# Exploring a nanobody interface with a BrnT family toxin

The starting design is a nanobody directed at a bacterial toxin of the BrnT family.

Target sequence: METVFRWDQAKARSNLRRHGVTFEEAASVFRDTLSVTIGDPLHSAEEDRFVTIGRSSRNRTLVVVHLDIRDAIRIISARLAARRERREYEEGTP

Starting nanobody: QVQLVESGGGLVQAGDSLRLSCAASGRNPVIYAMGWFRQAPGKERERVASIFLPLDSLDYADSVKGRFTISRDNAKRTLYLQMNTLKPEDTAVYYCAAIALYNNMYWGQGTQVTVSS

Predicted starting complex, target first:
């Protein structure tokens, strides 16, 4: 079963320029069975937003911001995890 | 342990302003969302305002849009809620909340806001 990923091309280009991460690499984080997804239960109303932290196909720890829309994942931004984020992710992973 | 402490509540008249503060102390984990909730007697707790930190995205309940402003001072580890043009319907205990990795959620003990007509 294949997960569908979507994104705005202009947003993907801006993200690569600012953060050095393609959205293709960001999508690979969702194959990491140890990835952690954080919902925003504080969010009111519109779209459910999520942060997923995990290892990419390039063996980097990424922070990926996304929406889950029915059967697709819409990637909004992606960046390398900061040192503190990576440490917290690695220390909590079983 | 992260501890959240709200302050700035009190008794005010309709039309007045108040500024609530939520100071964090103890451990300083990476926080991914923060916000304010309120609960009036006999009612369910409702979301008031929130920040989704990875995007700096703000969200407000319809009942407070245009009157309340959420903001944050990272240096002081403090979240604020500026409440303008207060109404008796805003009377509630106001709670601060924060979300860290692995969906760890932290709550303050609350501060009372009472708005008289």
């Amino acid at each position: 079963m294949e997960t569908v990923f979507r994104w705005d091309q202009a947003k993907a280009r801006s993200n690569l320029r600012r953060h050095g991460v393609t959205f293709e690499e960001a999508a690979s984080v969702f194959r990491d069975t140890l990835s952690v997804t954080i919902g925003d239960p504080l969010h009111s109303a519109e779209e459910d937003r999520f942060v997923t932290i995990g290892r990419s196909s390039r063996n980097r720890t990424l922070v990926v911001v996304h929406l889950d829309i029915r059967d697709a994942i819409r990637i909004i931004s992606a960046r390398l995890a900061a040192r503190r984020e990576r440490r917290e992710y690695e220390e909590g992973t079983p | 342990q992260v501890q959240l402490v709200e302050s700035g509540g009190g008794l005010v008249q309709a039309g007045d302003s108040l500024r609530l503060s939520c100071a964090a102390s103890g451990r300083n984990p990476v926080i991914y969302a923060m916000g304010w909730f309120r609960q009036a007697p006999g009612k369910e707790r409702e979301r008031v305002a929130s920040i989704f930190l990875p995007l700096d995205s703000l969200d407000y309940a319809d009942s407070v849009k245009g009157r309340f402003t959420i903001s944050r001072d990272n240096a002081k580890r403090t979240l604020y809620l500026q409440m303008n043009t207060l109404k008796p319907e805003d009377t509630a205990v106001y709670y601060c909340a924060a979300i860290a990795l692995y969906n760890n959620m932290y709550w303050g003990q609350g501060t009372q806001v009472t708005v008289s007509s």

Residues are numbered sequentially along each chain, without an antibody numbering scheme. All structures and binding changes described here come from computation, not from laboratory measurement.

The nanobody sits across the target's strands, a neighbouring loop and a helix. In CDR1, N28 and V30 meet the helix, while Y32 rests on the strands. CDR2 continues along the strands with F52, P54 and L55. Framework residues F37 and R47 join S50 and I99 around target L42 in the loop. In CDR3, L101 and Y102 bridge strand and helix, and N103 hydrogen-bonds to the target backbone.

Each round mutates the reference, meaning the best nanobody so far, and is compared with it.

## Round 1: S50V and Y102F

Both mutations remove a hydroxyl. S50 in CDR2 touches target L42 and hydrogen-bonds to its backbone. Y102 in CDR3 lies against target V36 and G92, with hydrogen bonds to Y89 and T93.

Predicted binding is far weaker, and the reference stays. No reliable complex emerges to inspect. Lost hydrogen bonds could be responsible, but the two mutations cannot be judged separately.

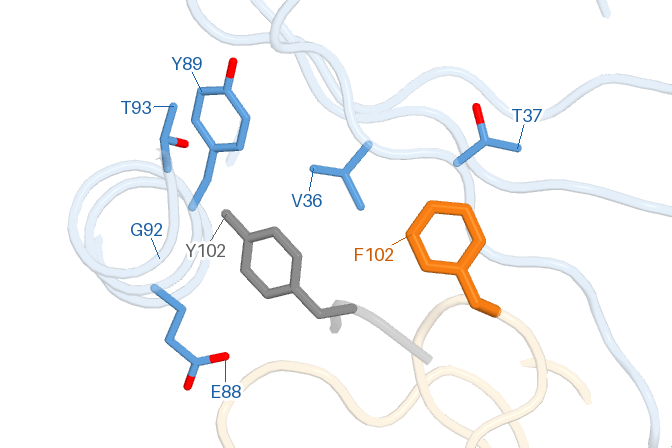
Y102F overlaid on the earlier pose near target V36, Y89, G92 and T93, with the old side chain gray, the new one orange and target residues blue. Here and below, any dashes link polar atoms that lie close in one sampled model; some don't hold up in repeat predictions, and the text doesn't count them.

## Round 2: F52I

F52 in CDR2 lies against target D40, R49, V51 and V65. Isoleucine keeps the position hydrophobic but is smaller and branches near the backbone.

Computed binding drops sharply, so F52 remains. The variant has no dependable pose. A plausible inference is that this patch needs the ring's broad, flat surface.

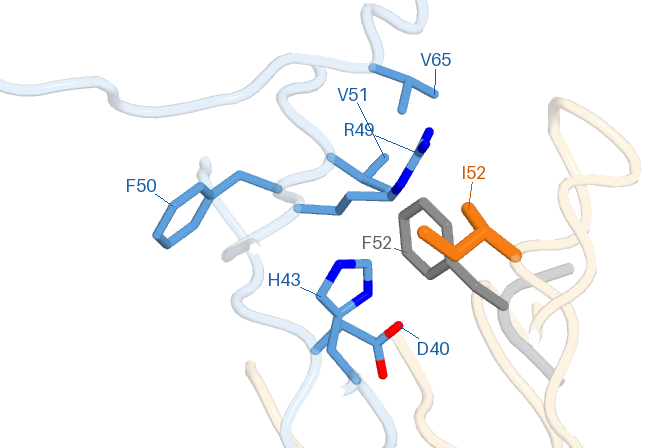
F52I beside target D40, R49, V51 and V65.

## Round 3: N28T

N28 in CDR1 hydrogen-bonds through its backbone to R84 on the target helix. Threonine offers a more compact polar side chain.

Predicted binding is essentially unchanged, and the mutation is not adopted. T28 makes the same bond, as one would expect of a contact that uses the main chain.

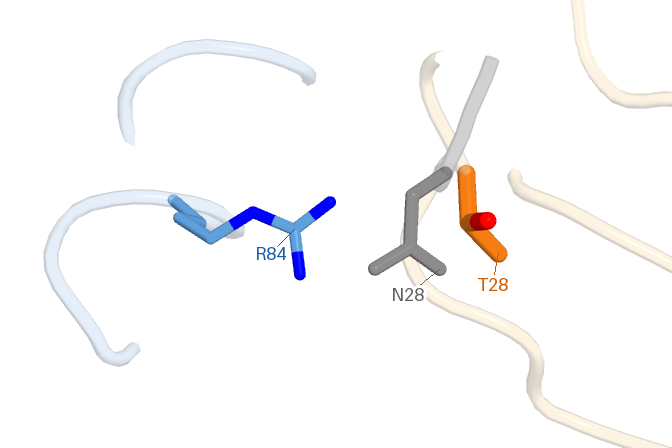
N28T next to target R84.

## Round 4: L101M

L101 in CDR3 sits between target strand residues V36 and I38 and helix residues E88 and Y89. Methionine is longer, unbranched and more flexible.

The mutation is predicted to improve binding, and this variant becomes the reference. M101 gives up target V36 but reaches I53 and E85, while nanobody R47 gains a hydrogen bond to target S44. The flexible chain probably fits the space between strands and helix better.

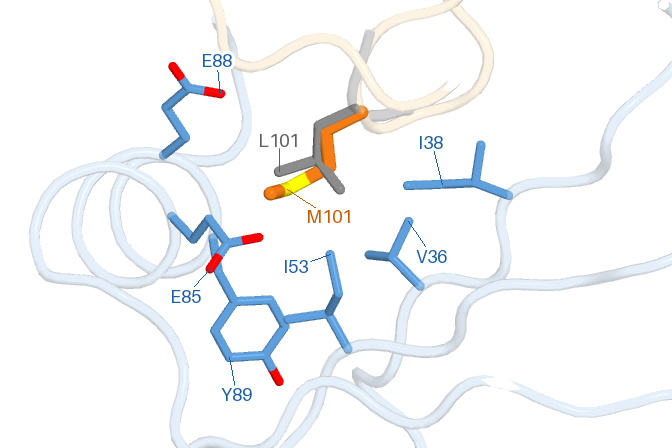
L101M among target V36, I38, I53, E85, E88 and Y89.

## Round 5: F52L

In the reference, F52 covers target D40, R49, F50, V51 and V65. Leucine branches at the same atom as phenylalanine but has no ring.

Computed binding goes down, and F52 is kept. L52 holds only target R49 and V51, and nanobody Y32 and M101 lose their contacts with target E85. Leucine seems to mimic the ring better than isoleucine does, yet still covers too little.

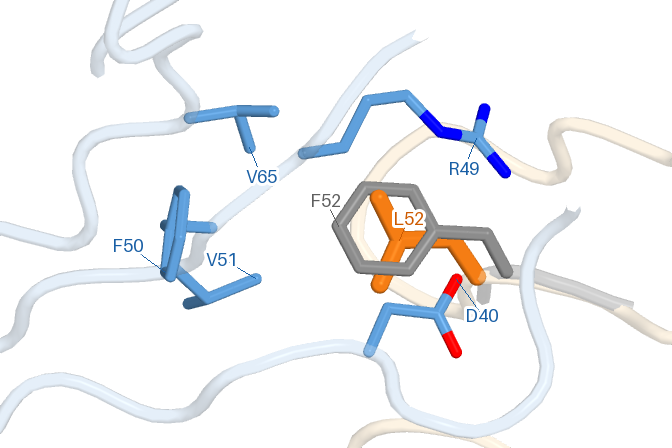
F52L with target D40, R49, F50, V51 and V65.

## Round 6: Y32L

Y32 in CDR1 rests on target I38, V51 and I53, and in this reference it also hydrogen-bonds to E85. Leucine is a shorter, purely hydrophobic replacement.

Predicted binding is much weaker, leaving the reference in place. The complex is too uncertain to read. Tyrosine may suit this site because it both covers a nonpolar patch and reaches an acidic residue.

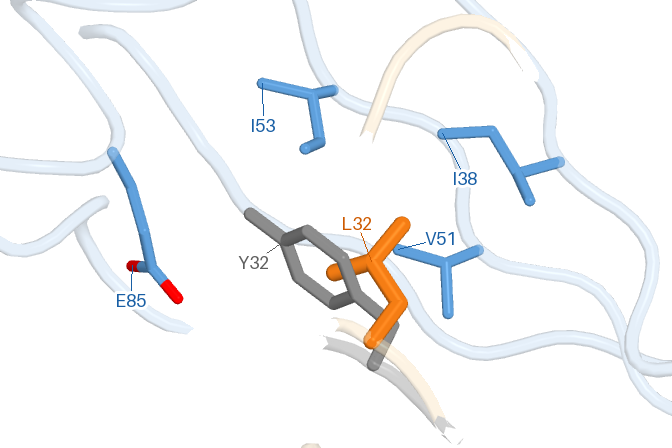
Y32L near target I38, V51, I53 and E85.

## Round 7: Y32I

Isoleucine now replaces the same tyrosine, which links the target's hydrophobic strand residues to E85.

This is predicted to impair binding, so Y32 stays. I32 touches target I38 and V51 but misses I53 and E85, and nanobody M101 loses target I38 and E85. Shorter reach is the likely cost, although the contacts do not explain why isoleucine fares less badly than leucine.

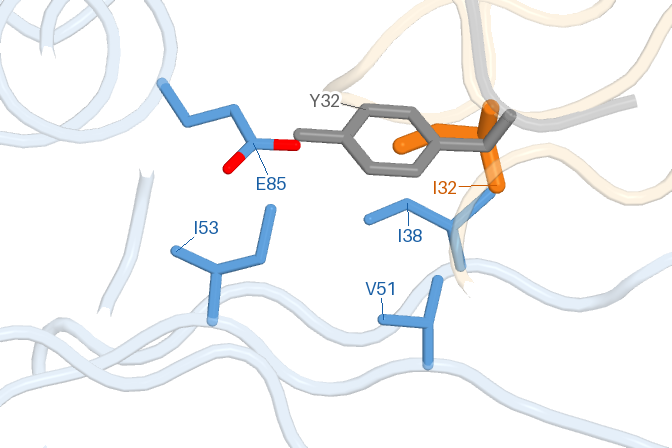
Y32I facing target I38, V51, I53 and E85.

## Round 8: Y32R and P54L

Arginine puts a positive charge where Y32 meets target I38, V51, I53 and E85. In CDR2, leucine replaces P54, a rigid residue touching target V51.

Computed binding falls steeply, and neither mutation is kept. There is no trustworthy pose. Arginine could in principle pair with target E85, but charge may be costly on the hydrophobic patch. Losing the proline might also unsettle CDR2.

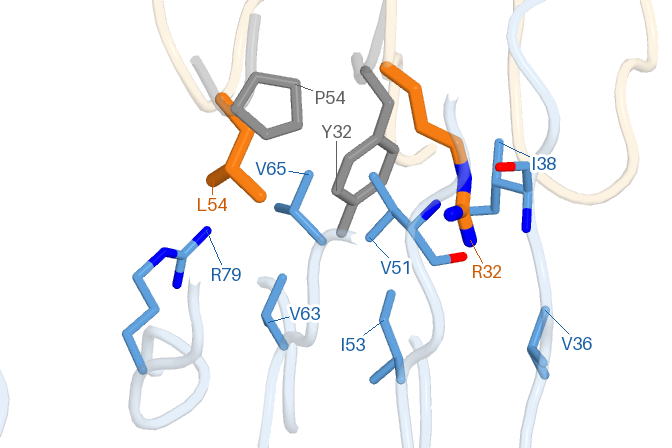
Y32R and P54L overlaid on the earlier pose, near target I38, V51, I53 and V65.

## Round 9: I99Q and Y102K

Both positions are in CDR3. I99 contacts target P41 and L42, while Y102 touches V36 and G92 and hydrogen-bonds to the Y89 backbone. The replacements are polar and charged, respectively.

Predicted binding is weaker, and the reference holds. Q99 keeps target P41 but trades L42 for I38, and K102 retains only G92. Nanobody N103 also loses its bond to the target T37 backbone. Poorer nonpolar packing at either position could explain the result.

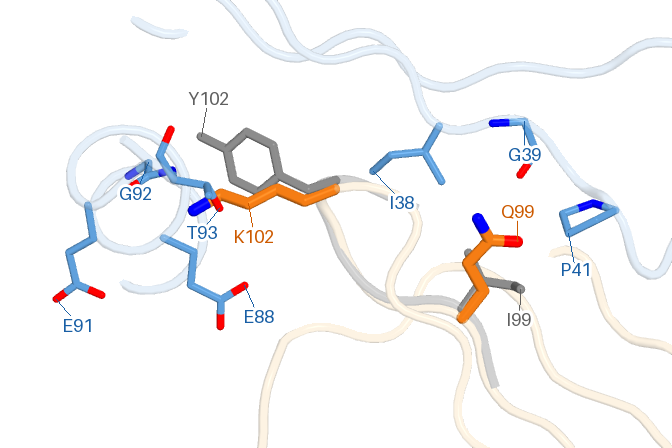
I99Q and Y102K around target I38, P41, E88 and G92.

## Round 10: Y102R

Arginine alone replaces Y102, beside target V36, G92 and the Y89 backbone.

Computed binding stays about level, so the reference keeps its tyrosine. R102 preserves those contacts and adds a hydrogen bond to the target E88 backbone, while nanobody M101 loses target E85. Arginine's flat, hydrogen-donating tip apparently can stand in for the ring and hydroxyl.

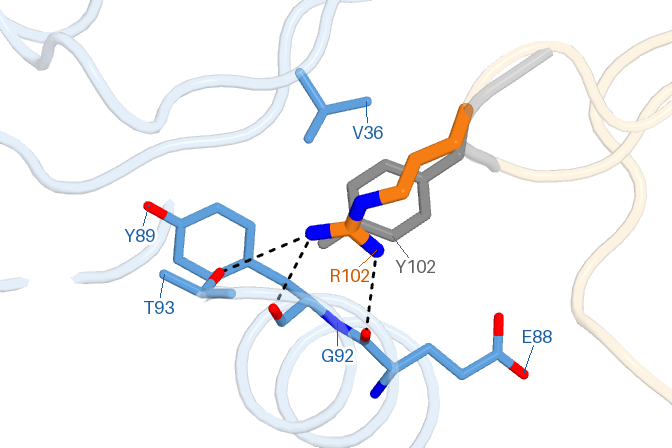
Y102R alongside target V36, E88, Y89 and G92.

## Round 11: Y102W

Tryptophan brings a larger ring system and an NH donor to the place where Y102 meets target V36, Y89 and G92.

Predicted binding is stronger, and W102 joins M101 in the reference. It packs against target V36, Y89, G92 and T93 and hydrogen-bonds to the E88 backbone, although nanobody M101 loses target I38. Glycine has no side chain, so G92 probably leaves room for a broad ring against the helix.

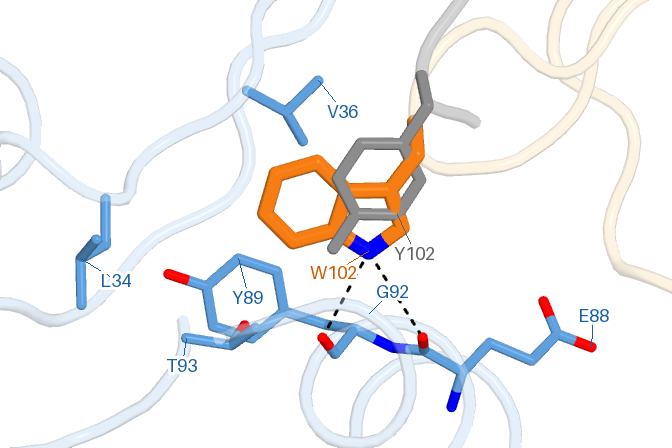
Y102W beside target V36, E88, Y89, G92 and T93.

## Round 12: F52V

F52 now contacts target R49, F50 and V51. Valine is a much smaller, branched substitute.

Computed binding goes down a long way, and F52 is retained. No credible pose is available, but the result fits the isoleucine and leucine variants: hydrophobicity without the ring appears insufficient.

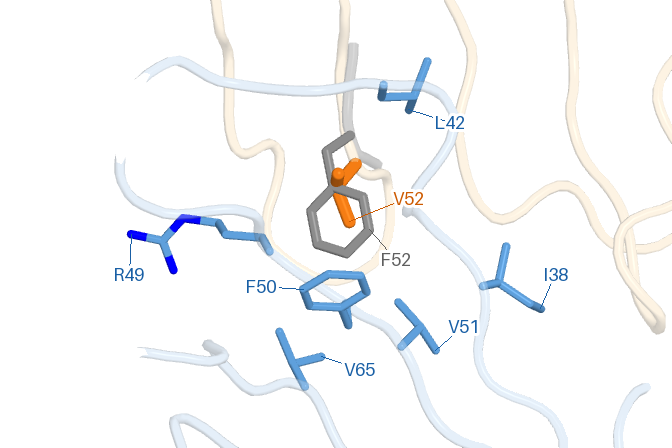
F52V near target R49, F50, V51 and V65.

## Round 13: P54V and N103D

P54 rests on target V51 and V65. N103 in CDR3 touches target I38 and hydrogen-bonds to the T37 backbone. Valine loosens the main chain, and aspartate exchanges an amide for a negative charge.

The pair is predicted to impair binding and is set aside. V54 keeps proline's contacts, whereas D103 only grazes target T37. Aspartate's side chain cannot donate a hydrogen bond to a backbone carbonyl, making it a plausible cause, though neither mutation is tested alone.

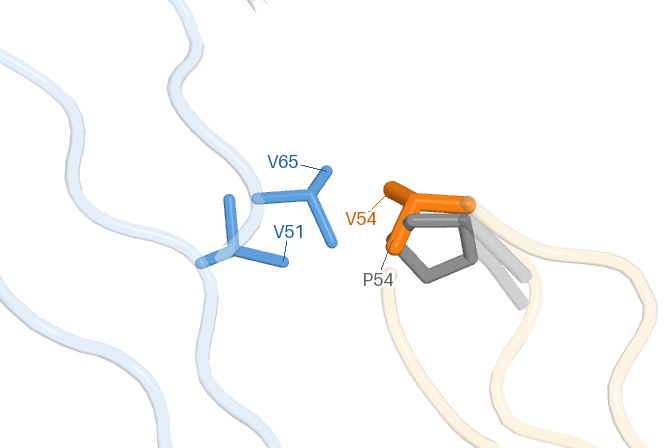
P54V against target V51 and V65.

## Round 14: Y32T

Threonine keeps a hydroxyl at position 32, on a far shorter side chain. The tyrosine spans target I38, V51, I53 and E85.

Predicted binding is far weaker, so the reference is unchanged. T32 reaches only target I38, and nanobody F52, L55 and M101 each lose some contact with the target. A hydroxyl seems of little use without the ring that covers the strands and carries it to E85.

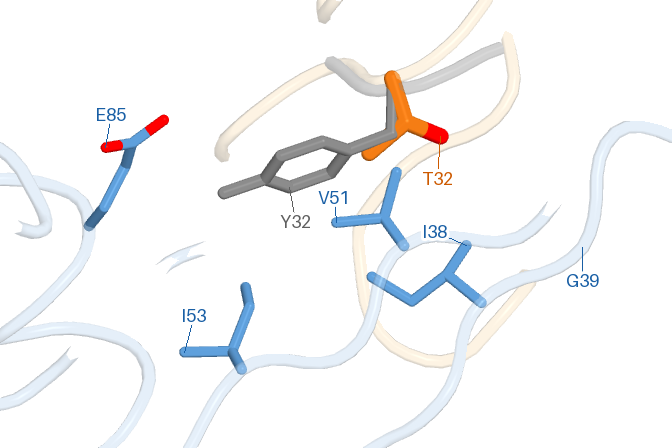
Y32T with target I38, V51, I53 and E85.

## Round 15: M101I

M101 touches target I53, E85, E88 and Y89. Isoleucine restores a branched side chain to this CDR3 position.

Computed binding declines, and methionine stays. I101 gains target V36 and I38 but loses E85, while nanobody R47 and N103 lose contacts with target L42 and I38, respectively. Leucine also trailed methionine, suggesting that an unbranched shape matters more than touching extra residues.

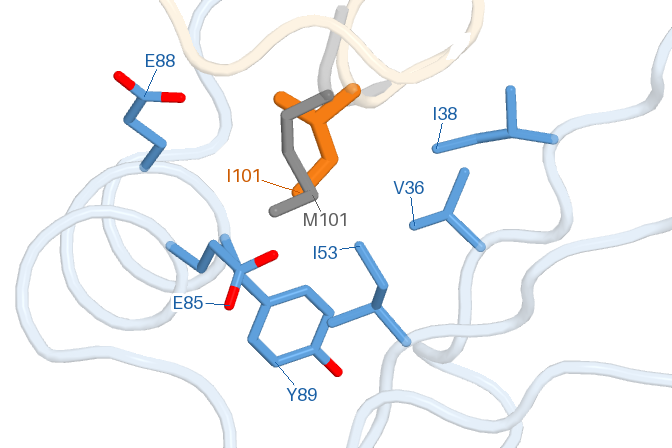
M101I among target V36, I38, I53, E85, E88 and Y89.

## Round 16: S50N and P54A

In this reference, S50 only brushes target D40, and P54 lies against V51 and V65. The first CDR2 position grows and the second shrinks.

Together they are predicted to impair binding, and both are dropped. N50 finds no consistent partner, while A54 keeps only target V65. Reduced packing or a looser loop may be responsible, but each mutation's share is unknown.

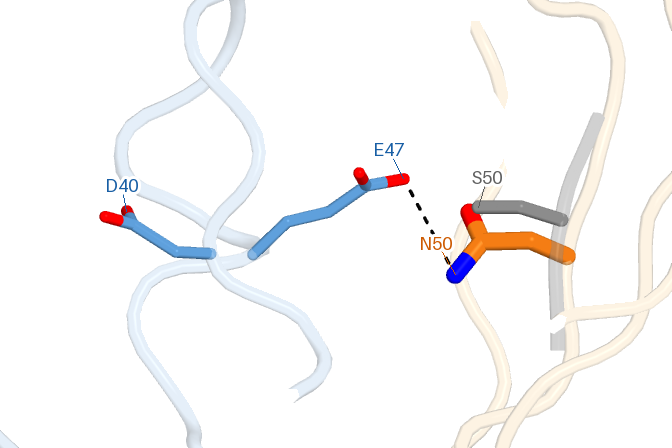
S50N near target D40 and E47.

## Round 17: N28T and P29V

These CDR1 neighbours face the target helix. N28 hydrogen-bonds through its backbone to target R84, and P29 makes only glancing contact with R84 and E88.

Computed binding goes up, and both mutations enter the reference. T28 keeps the bond and also packs against target R84, while V29 settles against E88. N28T alone was neutral in an earlier reference, so the gain probably comes from P29V or the combination, perhaps by letting the loop lie closer to the helix.

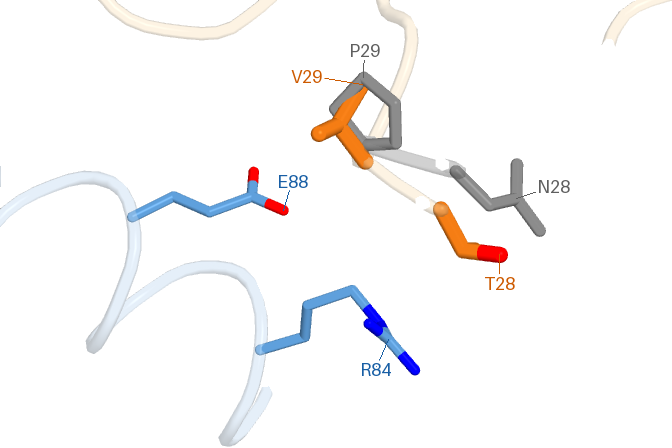
N28T and P29V beside target R84 and E88.

## Round 18: A33V and M34L

In CDR1, A33 touches target D40, while M34 has no lasting contact with the target. Both replacements are branched and hydrophobic.

The pair is predicted to improve binding and is carried forward. V33 still touches target D40, and L34 remains out of contact. Elsewhere, nanobody R47 gains hydrogen bonds to target S44 and the L42 backbone, and nanobody D59 gains one to target H43. The mutated residues' own contacts do not explain the gain, which may reflect a small shift in how the nanobody sits.

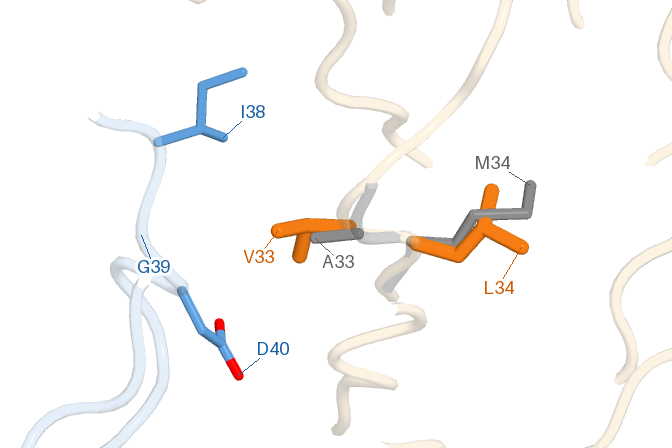
A33V and M34L near target I38, G39 and D40.

## The resulting design

The best design carries N28T, P29V, A33V, M34L, L101M and Y102W. Its predicted binding is far stronger than that of the starting nanobody, and its interface is modelled with confidence.

Final nanobody: QVQLVESGGGLVQAGDSLRLSCAASGRTVVIYVLGWFRQAPGKERERVASIFLPLDSLDYADSVKGRFTISRDNAKRTLYLQMNTLKPEDTAVYYCAAIAMWNNMYWGQGTQVTVSS

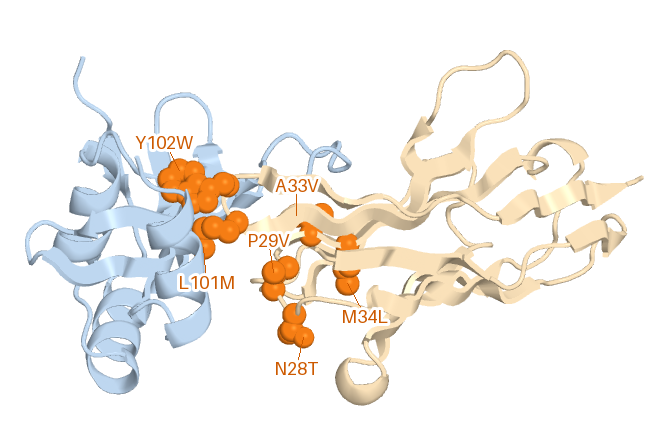
The whole final complex, with the target pale blue, the nanobody pale orange and side chains that differ from the start shown as orange spheres.

## What this target wants from a binder

On the target's strands, the predictions favor aromatic side chains. Nanobody Y32 covers target I38 and V51 while bonding to E85, and nanobody F52 lies against target R49, F50 and V51. Every smaller replacement at these positions weakens predicted binding.

Between strands and helix, they favor flexible methionine at nanobody position 101 over leucine or isoleucine. Position 102 does best with a broad, flat hydrogen-bond donor near target G92: tryptophan leads, with tyrosine and arginine about equal. Along target R84 and E88, the favored CDR1 has compact T28 and V29 next to V30.

At the target's D40–S44 loop, the favored design combines packing from nanobody V33, F37 and I99 with hydrogen bonds from R47, S50 and D59. L34 accompanies V33 without touching the target.

Changes to nanobody S50, P54, I99 and N103 appear only in unfavorable pairs, so keeping them is a cautious choice. The clearest things to avoid, by these predictions, are removing the rings at positions 32 and 52 and putting a branched side chain at 101.